The target is an anti-sigma factor antagonist from an unclassified Rhodococcus.

Target sequence: MNRNHDTRSVEVTTARDGSVLIVSVRGDLDLDSTPMLTAALDRALSQTMPSAVIVDLTEVAFLSSTGMTALIDTHRRIGALAVVSNGPATTRPLMLVGLDEMLSLHADLDTALAAVSS

Starting nanobody, numbered sequentially: EVQLVESGGGLVQPGGSLRLSCAASGFTLDDYFMSWVRQAPGKGLEWVSYILQGVDWTNYADSVKGRFTISRDNSKNTLYLQMNSLRAEDTASYYCARHDDSIDDPDVWGQGTLVTVSS

Folding the sequences together gives this model.
């Protein structure tokens, strides 16, 4: 892990749009940083259960297998998960492991919101 | 010491079945993204199947979908590839591979096991 990054620079923010929880991630989702995402999800879900969750990966520079396992676990907890992914750093690994069929993938937040609100 | 040892290869007729095993030692198999990769004689490496760590999520190359099944048995720390409806084009050396958190770069390989599909 010598590129590892020295600072664990991931930023996870949450917001609600009606009953939809939007989780935005910036930086790398790897072995060291993915717990920040799962902790933010745990906190938000323990408050009020949303009707759907959107995980916005548009500012993610690296999506690891650990990060993808967390998306699968979230999908199994909620059932209504959409993912925003529009660059090669996130779309390519999702497609390689076949998560593009399981997860509702969208190129932008607006289409993800429309999909989970209907 | 981290090691992967494949077994179960051999000669099989078209339409037949084989189960490959990959015994892992020195690490917990379920903690890693794992794959099967094959190399046909004179050809490059071709991924066959992946299984994510910690979950039962799997994926397959189009050429083997519906015929091959990857699985793991955590009590034996062993990865499997069940190969059914085998065809001549499945003839290859089959390798078990462990990946670090990057899915593109295996960090541990087995020595491979040869599967020959021939009538």
């Amino acid at each position: 892990m010598n590129r590892n990054h020295d600072t664990r620079s991931v930023e996870v923010t949450t917001a609600r749009d009606g009953s939809v929880l939007i989780v935005s991630v910036r930086g790398d989702l790897d072995l060291d940083s993915t717990p920040m995402l799962t902790a933010a999800l745990d906190r938000a879900l323990s408050q009020t259960m949303p009707s759907a969750v959107i995980v916005d990966l548009t500012e993610v520079a690296f999506l690891s297998s650990t990060g993808m396992t967390a998306l699968i676990d979230t999908h199994r907890r909620i059932g209504a998960l959409a993912v925003v992914s529009n660059g090669p750093a996130t779309t390519r690994p999702l497609m390689l492991v076949g998560l593009d069929e399981m997860l509702s993938l969208h190129a932008d937040l607006d289409t993800a919101l429309a999909a989970v609100s209907s | 010491e981290v090691q992967l040892v494949e077994s179960g290869g051999g000669l099989v007729q078209p339409g037949g079945s084989l189960r490959l095993s990959c015994a892992a030692s020195g690490f917990t198999l379920d903690d890693y993204f794992m794959s099967w990769v094959r190399q046909a004689p004179g050809k490059g490496l071709e991924w066959v199947s992946y299984i994510l760590q910690g979950v039962d999520w799997t994926n397959y190359a189009d050429s083997v979908k519906g015929r091959f099944t990857i699985s793991r048995d955590n009590s034996k720390n062993t990865l499997y590839l069940q190969m059914n409806s085998l065809r001549a084009e499945d003839t290859a050396s089959y390798y078990c591979a462990r990946h670090d958190d990057s899915i593109d770069d295996p960090d541990v390989w087995g020595q491979g096991t040869l599967v020959t599909v021939s009538s």

All structures and outcomes here come from computed predictions, not from measurements of binding.

Problem: Is the nanobody double mutation D100T and I103V predicted to improve or spoil binding?

Solution: It is predicted to improve it, and this mutant becomes the reference. In CDR3, position 100 still only grazes target S65, while the shorter V103 keeps target S65, P93 and L96 but gives up M68. Shedding a charge or some bulk may help, but neither mutation can be credited alone.

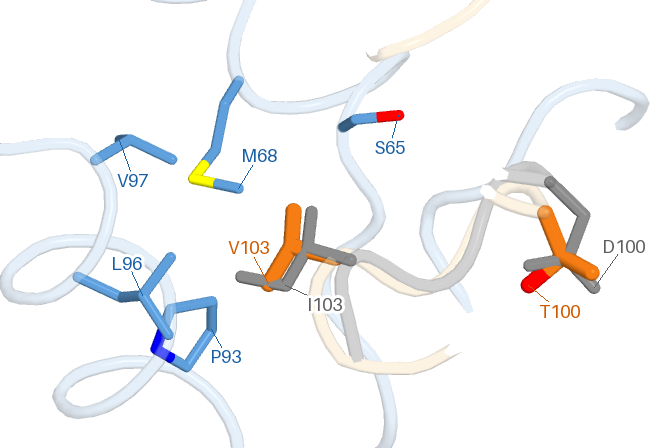
Binder mutations I103V and D100T near target S65, M68, P93, L96 and V97, with old side chains gray, new ones orange and target residues blue. In every panel, a dashed line is a polar contact in that particular model; some don't hold up in repeat predictions, and the text doesn't count them.

Problem: Claim: the V55N mutant binds better than the reference in the model. Agree or disagree?

Solution: Disagree; it is predicted to be about equal, so the reference stays. In CDR2, valine rests against target T69 and I72, whereas asparagine only brushes these, D73 and R76. Binder W57 also loses target G98. This packing appears dispensable.

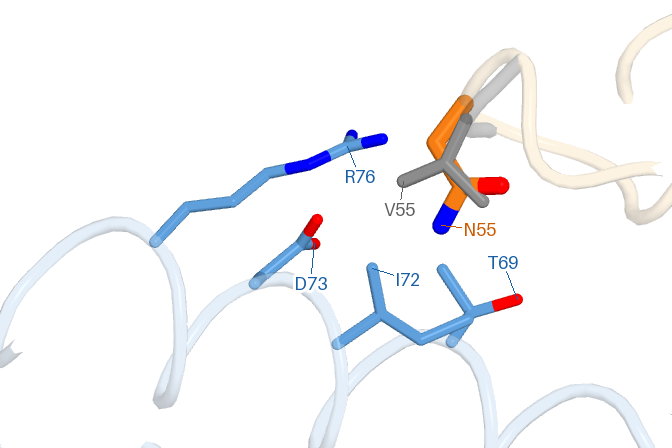
V55N beside target T69, I72, D73 and R76.

Problem: Which better describes the Q53T and D101F mutant: a stronger predicted binder, or a weaker one?

Solution: A far weaker one, and it is dropped. In CDR2, Q53 hydrogen-bonds to target S65, T66 and T69; threonine makes no lasting contact. In CDR3, D101 bonds to target L31, S64, S65 and T66; phenylalanine keeps only a backbone bond to S65. A carboxylate probably suits this hydroxyl-rich helix start, though the two losses cannot be separated.

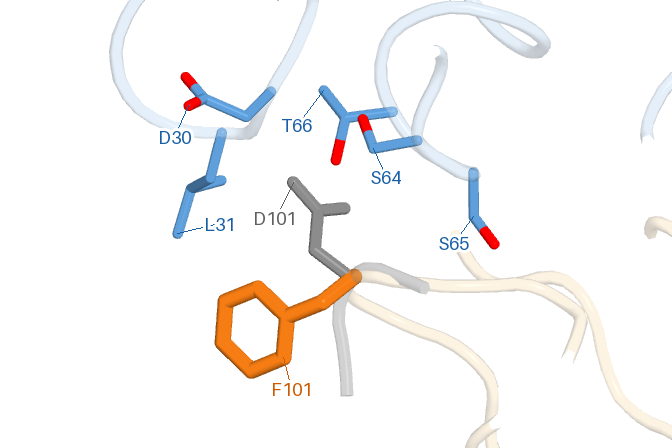
D101F beside target D30, L31, S64, S65 and T66.

Problem: Is Q53P with T100D predicted to improve on the reference?

Solution: No, it is a large step backward. Proline retains contact with target S65 and T69 but loses glutamine's hydrogen bonds to S65 and T66. The restored D100 makes no steady contact, and binder D101 loses a bond to S65. A stiffened CDR2, the returning charge or both could be responsible.

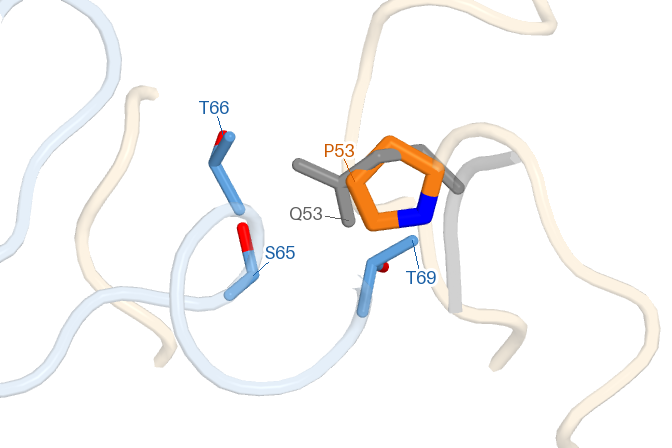
Q53P beside target S65, T66 and T69.

Problem: Predicted verdict on L52S?

Solution: Detrimental. This CDR2 leucine lies against target S65 and M68, while serine merely grazes I72. Despite new contacts nearby, binder W57 loses its hydrogen bond to target V97, and D101 its bonds to L31 and S64. Leucine's bulk probably helps seat both loops.

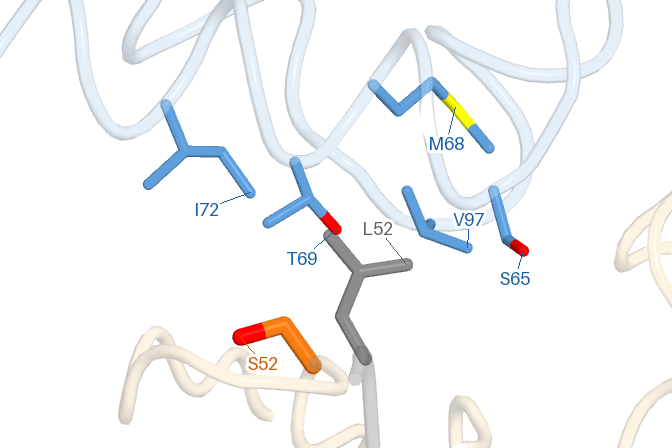
L52S among target S65, M68, T69, I72 and V97.

Problem: Say we put V55P into the binder. Predicted gain, loss, or no real change?

Solution: A loss. Proline covers target T69 and I72 as valine does, but binder Q53 loses its hydrogen bond to T66. Since asparagine is tolerated here, proline's restricted backbone is the likelier problem.

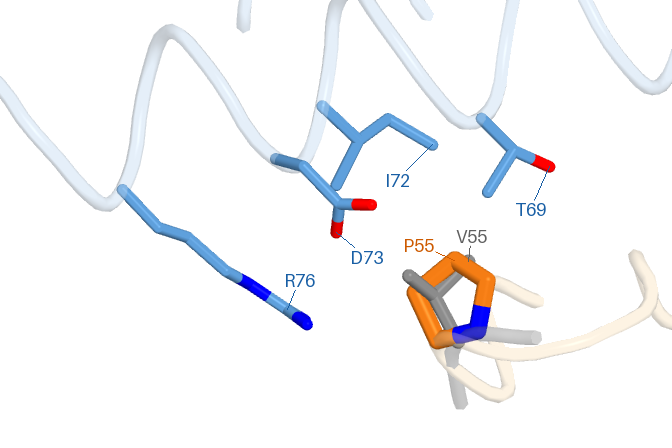
V55P beside target T69, I72, D73 and R76.

Problem: In the model, does G54N tend to improve or spoil binding?

Solution: It seems to do neither, and glycine stays. This CDR2 residue only skims target T69, and asparagine finds no steady partner, so little appears to be gained or lost.

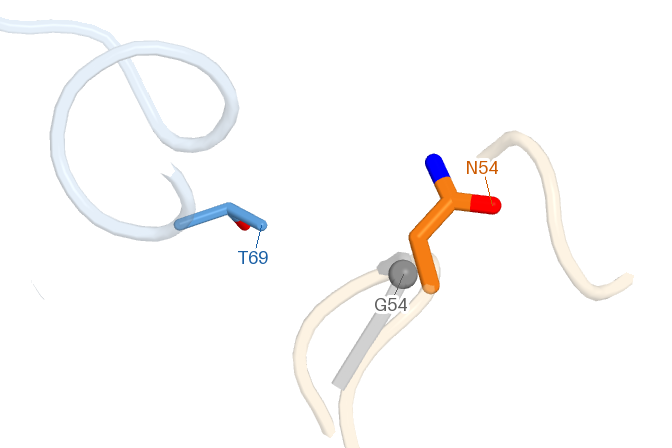
G54N near target T69.

Problem: Claim: Y50L is a better predicted binder than the reference. Agree or disagree?

Solution: Agree, and it becomes the new reference. At the start of CDR2, tyrosine contacts target L96; leucine contacts V97 instead, and binder V103 lets go of L96. A smaller, wholly nonpolar side chain may fit this hydrophobic stretch of helix better.

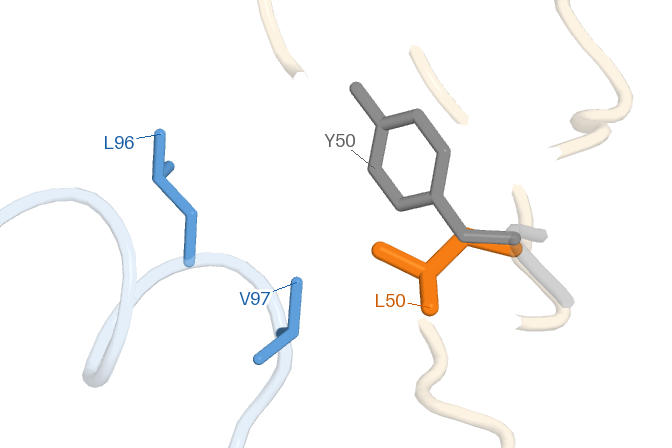
Y50L beside target L96 and V97.

Problem: Is the Q53L mutant expected to bind more strongly or more weakly than the reference?

Solution: More weakly. Glutamine engages target S65, T66 and T69, but leucine holds none of them. Binder V55 gains a backbone bond to target R76, while F33 loses S65, W57 loses G98 and N59 loses its bond to L96. The spread of changes suggests that the binder sits differently in this mutant.

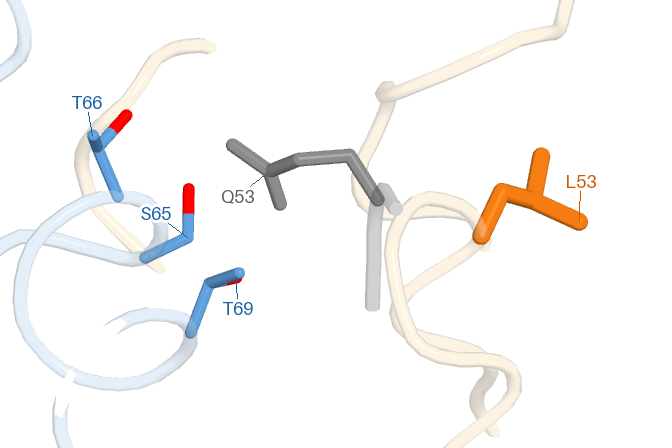
Q53L beside target S65, T66 and T69.

Problem: Would L52I with N59Y be a predicted improvement?

Solution: No, a major step backward. Isoleucine gives up leucine's packing on target S65, only brushing T69, I72 and V97. At the end of CDR2, tyrosine lies against target V97 and G98 but lacks asparagine's hydrogen bond to the L96 backbone. Binder Q53 also loses several contacts. This pair alone cannot apportion the damage.

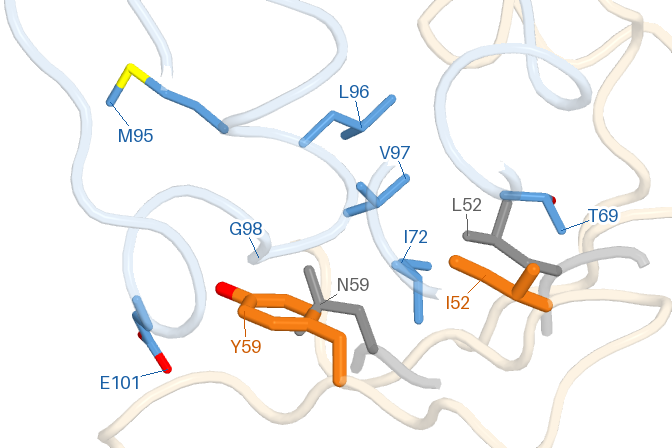
N59Y and L52I near target T69, I72, M95, L96, V97, G98 and E101.

Problem: Predicted verdict on N59Y alone?

Solution: Strongly detrimental. The bond to the target L96 backbone again disappears, and Y59 contacts G98 as binder W57 loses it. A short amide probably suits the exposed backbone at this helix end better than a bulky ring. N59Y could account for the previous result, leaving the effect of L52I unknown.

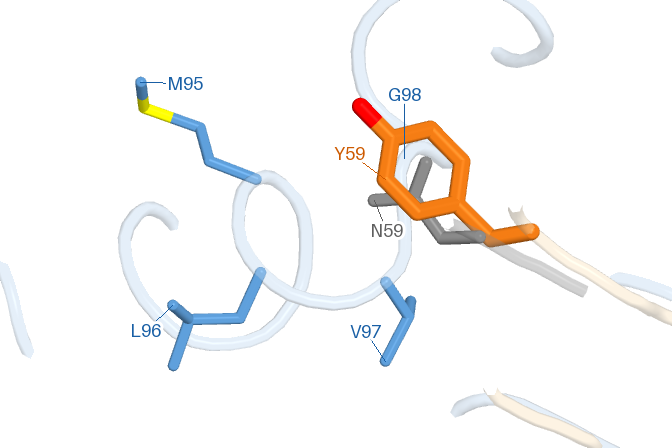
N59Y beside target M95, L96, V97 and G98.

Problem: Say we introduce T58D and V103R. Gain, loss, or no real change in predicted binding?

Solution: A loss. Position 58 in CDR2 grazes target V97 either way. R103 abandons valine's contacts with target S65 and P93 for F62 and a salt bridge to D28, while binder D101 loses its backbone bonds to S65. The long arginine may displace CDR3, although T58D could also contribute.

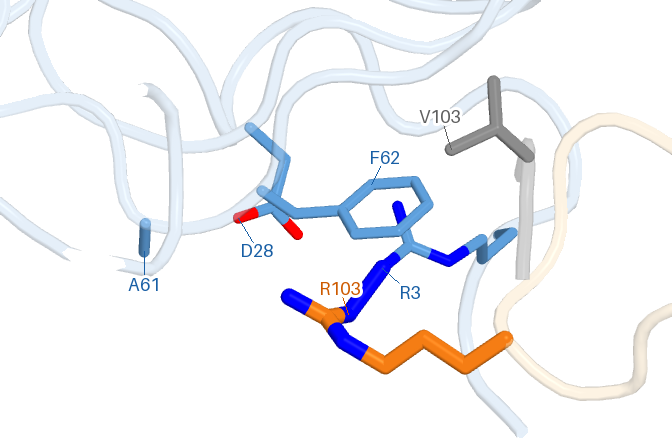
V103R near target R3, D28, A61 and F62, with the old binder overlaid on the new pose.

Problem: Is F33L predicted to improve or spoil binding?

Solution: To improve it, so it joins the reference. In CDR1, phenylalanine touches target S65 and V97; leucine keeps only S65. Binder V103 trades target P93 for L96 and V97, suggesting that removing the ring lets CDR3 settle against the hydrophobic patch.

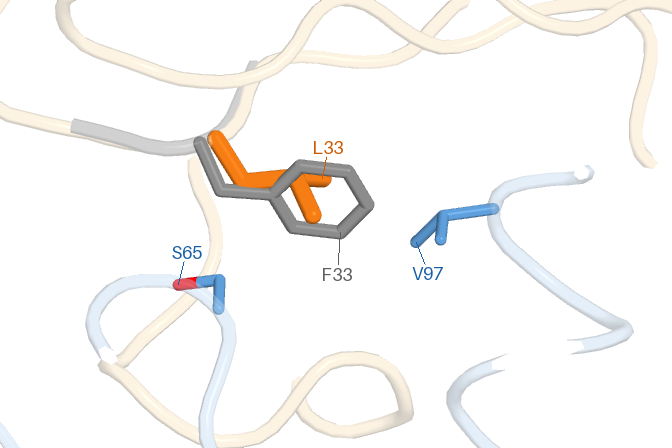
F33L beside target S65 and V97.

Problem: Claim: T100V is predicted to bind better than the reference. Agree or disagree?

Solution: Disagree; it is predicted to bind worse. Both side chains only skim target S65, but neighboring binder D101 loses hydrogen bonds to S64, S65 and T66 while picking up F62. Valine has nearly threonine's shape, so the hydroxyl may help organize the loop.

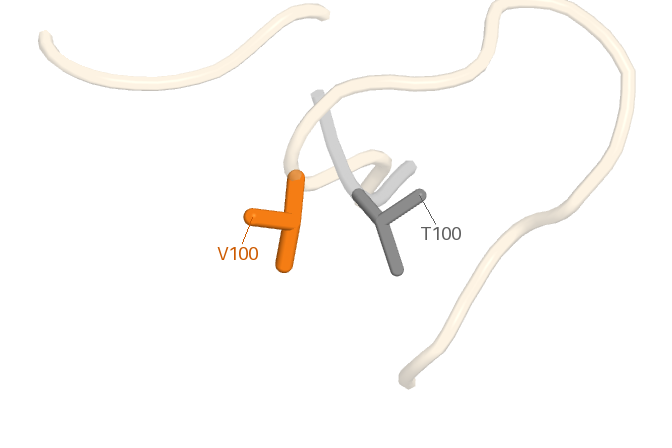
T100V, with no target residue near enough to draw.

Problem: Is the Q53L and V55N mutant a stronger or weaker predicted binder?

Solution: Neither; it is about equivalent and is not kept. L53 loses the hydrogen bonds to target S65 and T66 but still packs on S65 and bonds to T69 through its backbone. N55 loosens contact with T69 and I72, and binder D101 loses a bond to S65. These losses apparently cost little.

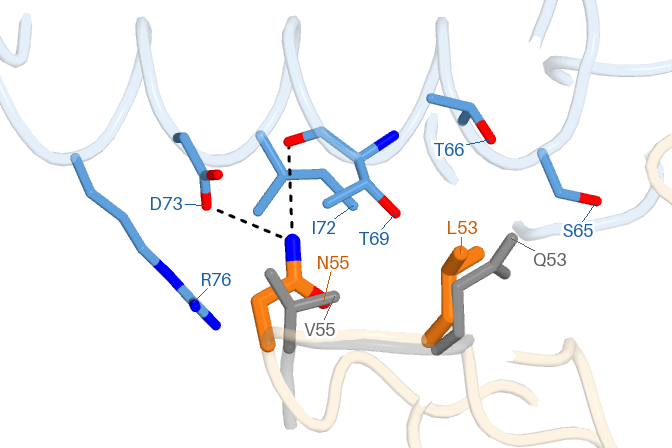
Q53L and V55N beside target S65, T66, T69, I72, D73 and R76.

Problem: Is Q53L alone predicted to improve on the present reference?

Solution: No, it is roughly equal, and glutamine stays. Leucine replaces hydrogen bonding with packing on target S65 and T66 and keeps the backbone bond to T69, though binder D101 and V103 each lose a contact with S65. The earlier Q53L mutant differs only in having F33, so L33 may leave room for leucine to stay seated.

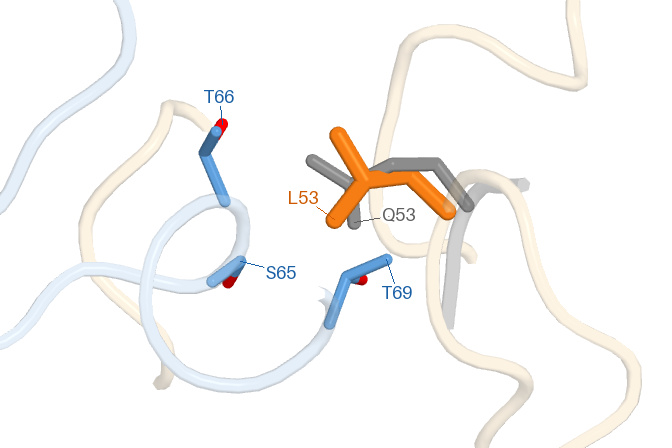
Q53L near target S65, T66 and T69.

The best design overall carries F33L, Y50L, D100T and I103V. It has a confidently modelled interface and is predicted to bind far better than the starting nanobody.

Final sequence: EVQLVESGGGLVQPGGSLRLSCAASGFTLDDYLMSWVRQAPGKGLEWVSLILQGVDWTNYADSVKGRFTISRDNSKNTLYLQMNSLRAEDTASYYCARHTDSVDDPDVWGQGTLVTVSS

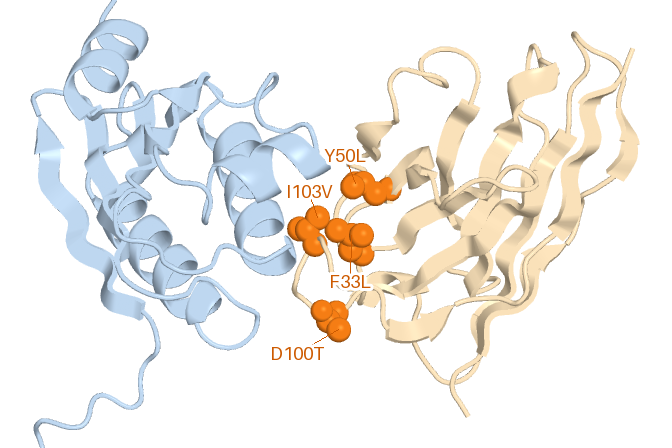
The final complex, with the target pale blue, the binder pale orange and the changed side chains as orange spheres.

The predictions favor a binder that meets two kinds of surface. Around target S64, S65 and T66, they favor polar partners: binder D101 supplies the hydrogen-bond network, apparently supported by T100, and Q53 adds to it, although leucine can substitute when L33 is present. Around target M68, L96 and V97 and the adjoining face of S65, they favor moderate aliphatic side chains: leucines at binder positions 33, 50 and 52, with valine at 103.

Binder N59 supplies a small amide for the target L96 backbone. W57 covers target I72, G98, L99 and M102, and D104 pairs with target R92, though neither binder position is tested. Positions 54 and 55 accept asparagine without benefit.

The predictions disfavor aromatic rings at binder positions 33, 50 and 59, serine at 52, proline at 55 and valine at 100. T53, P53, F101, D58 and R103 are also suspect, but each appears only alongside another mutation.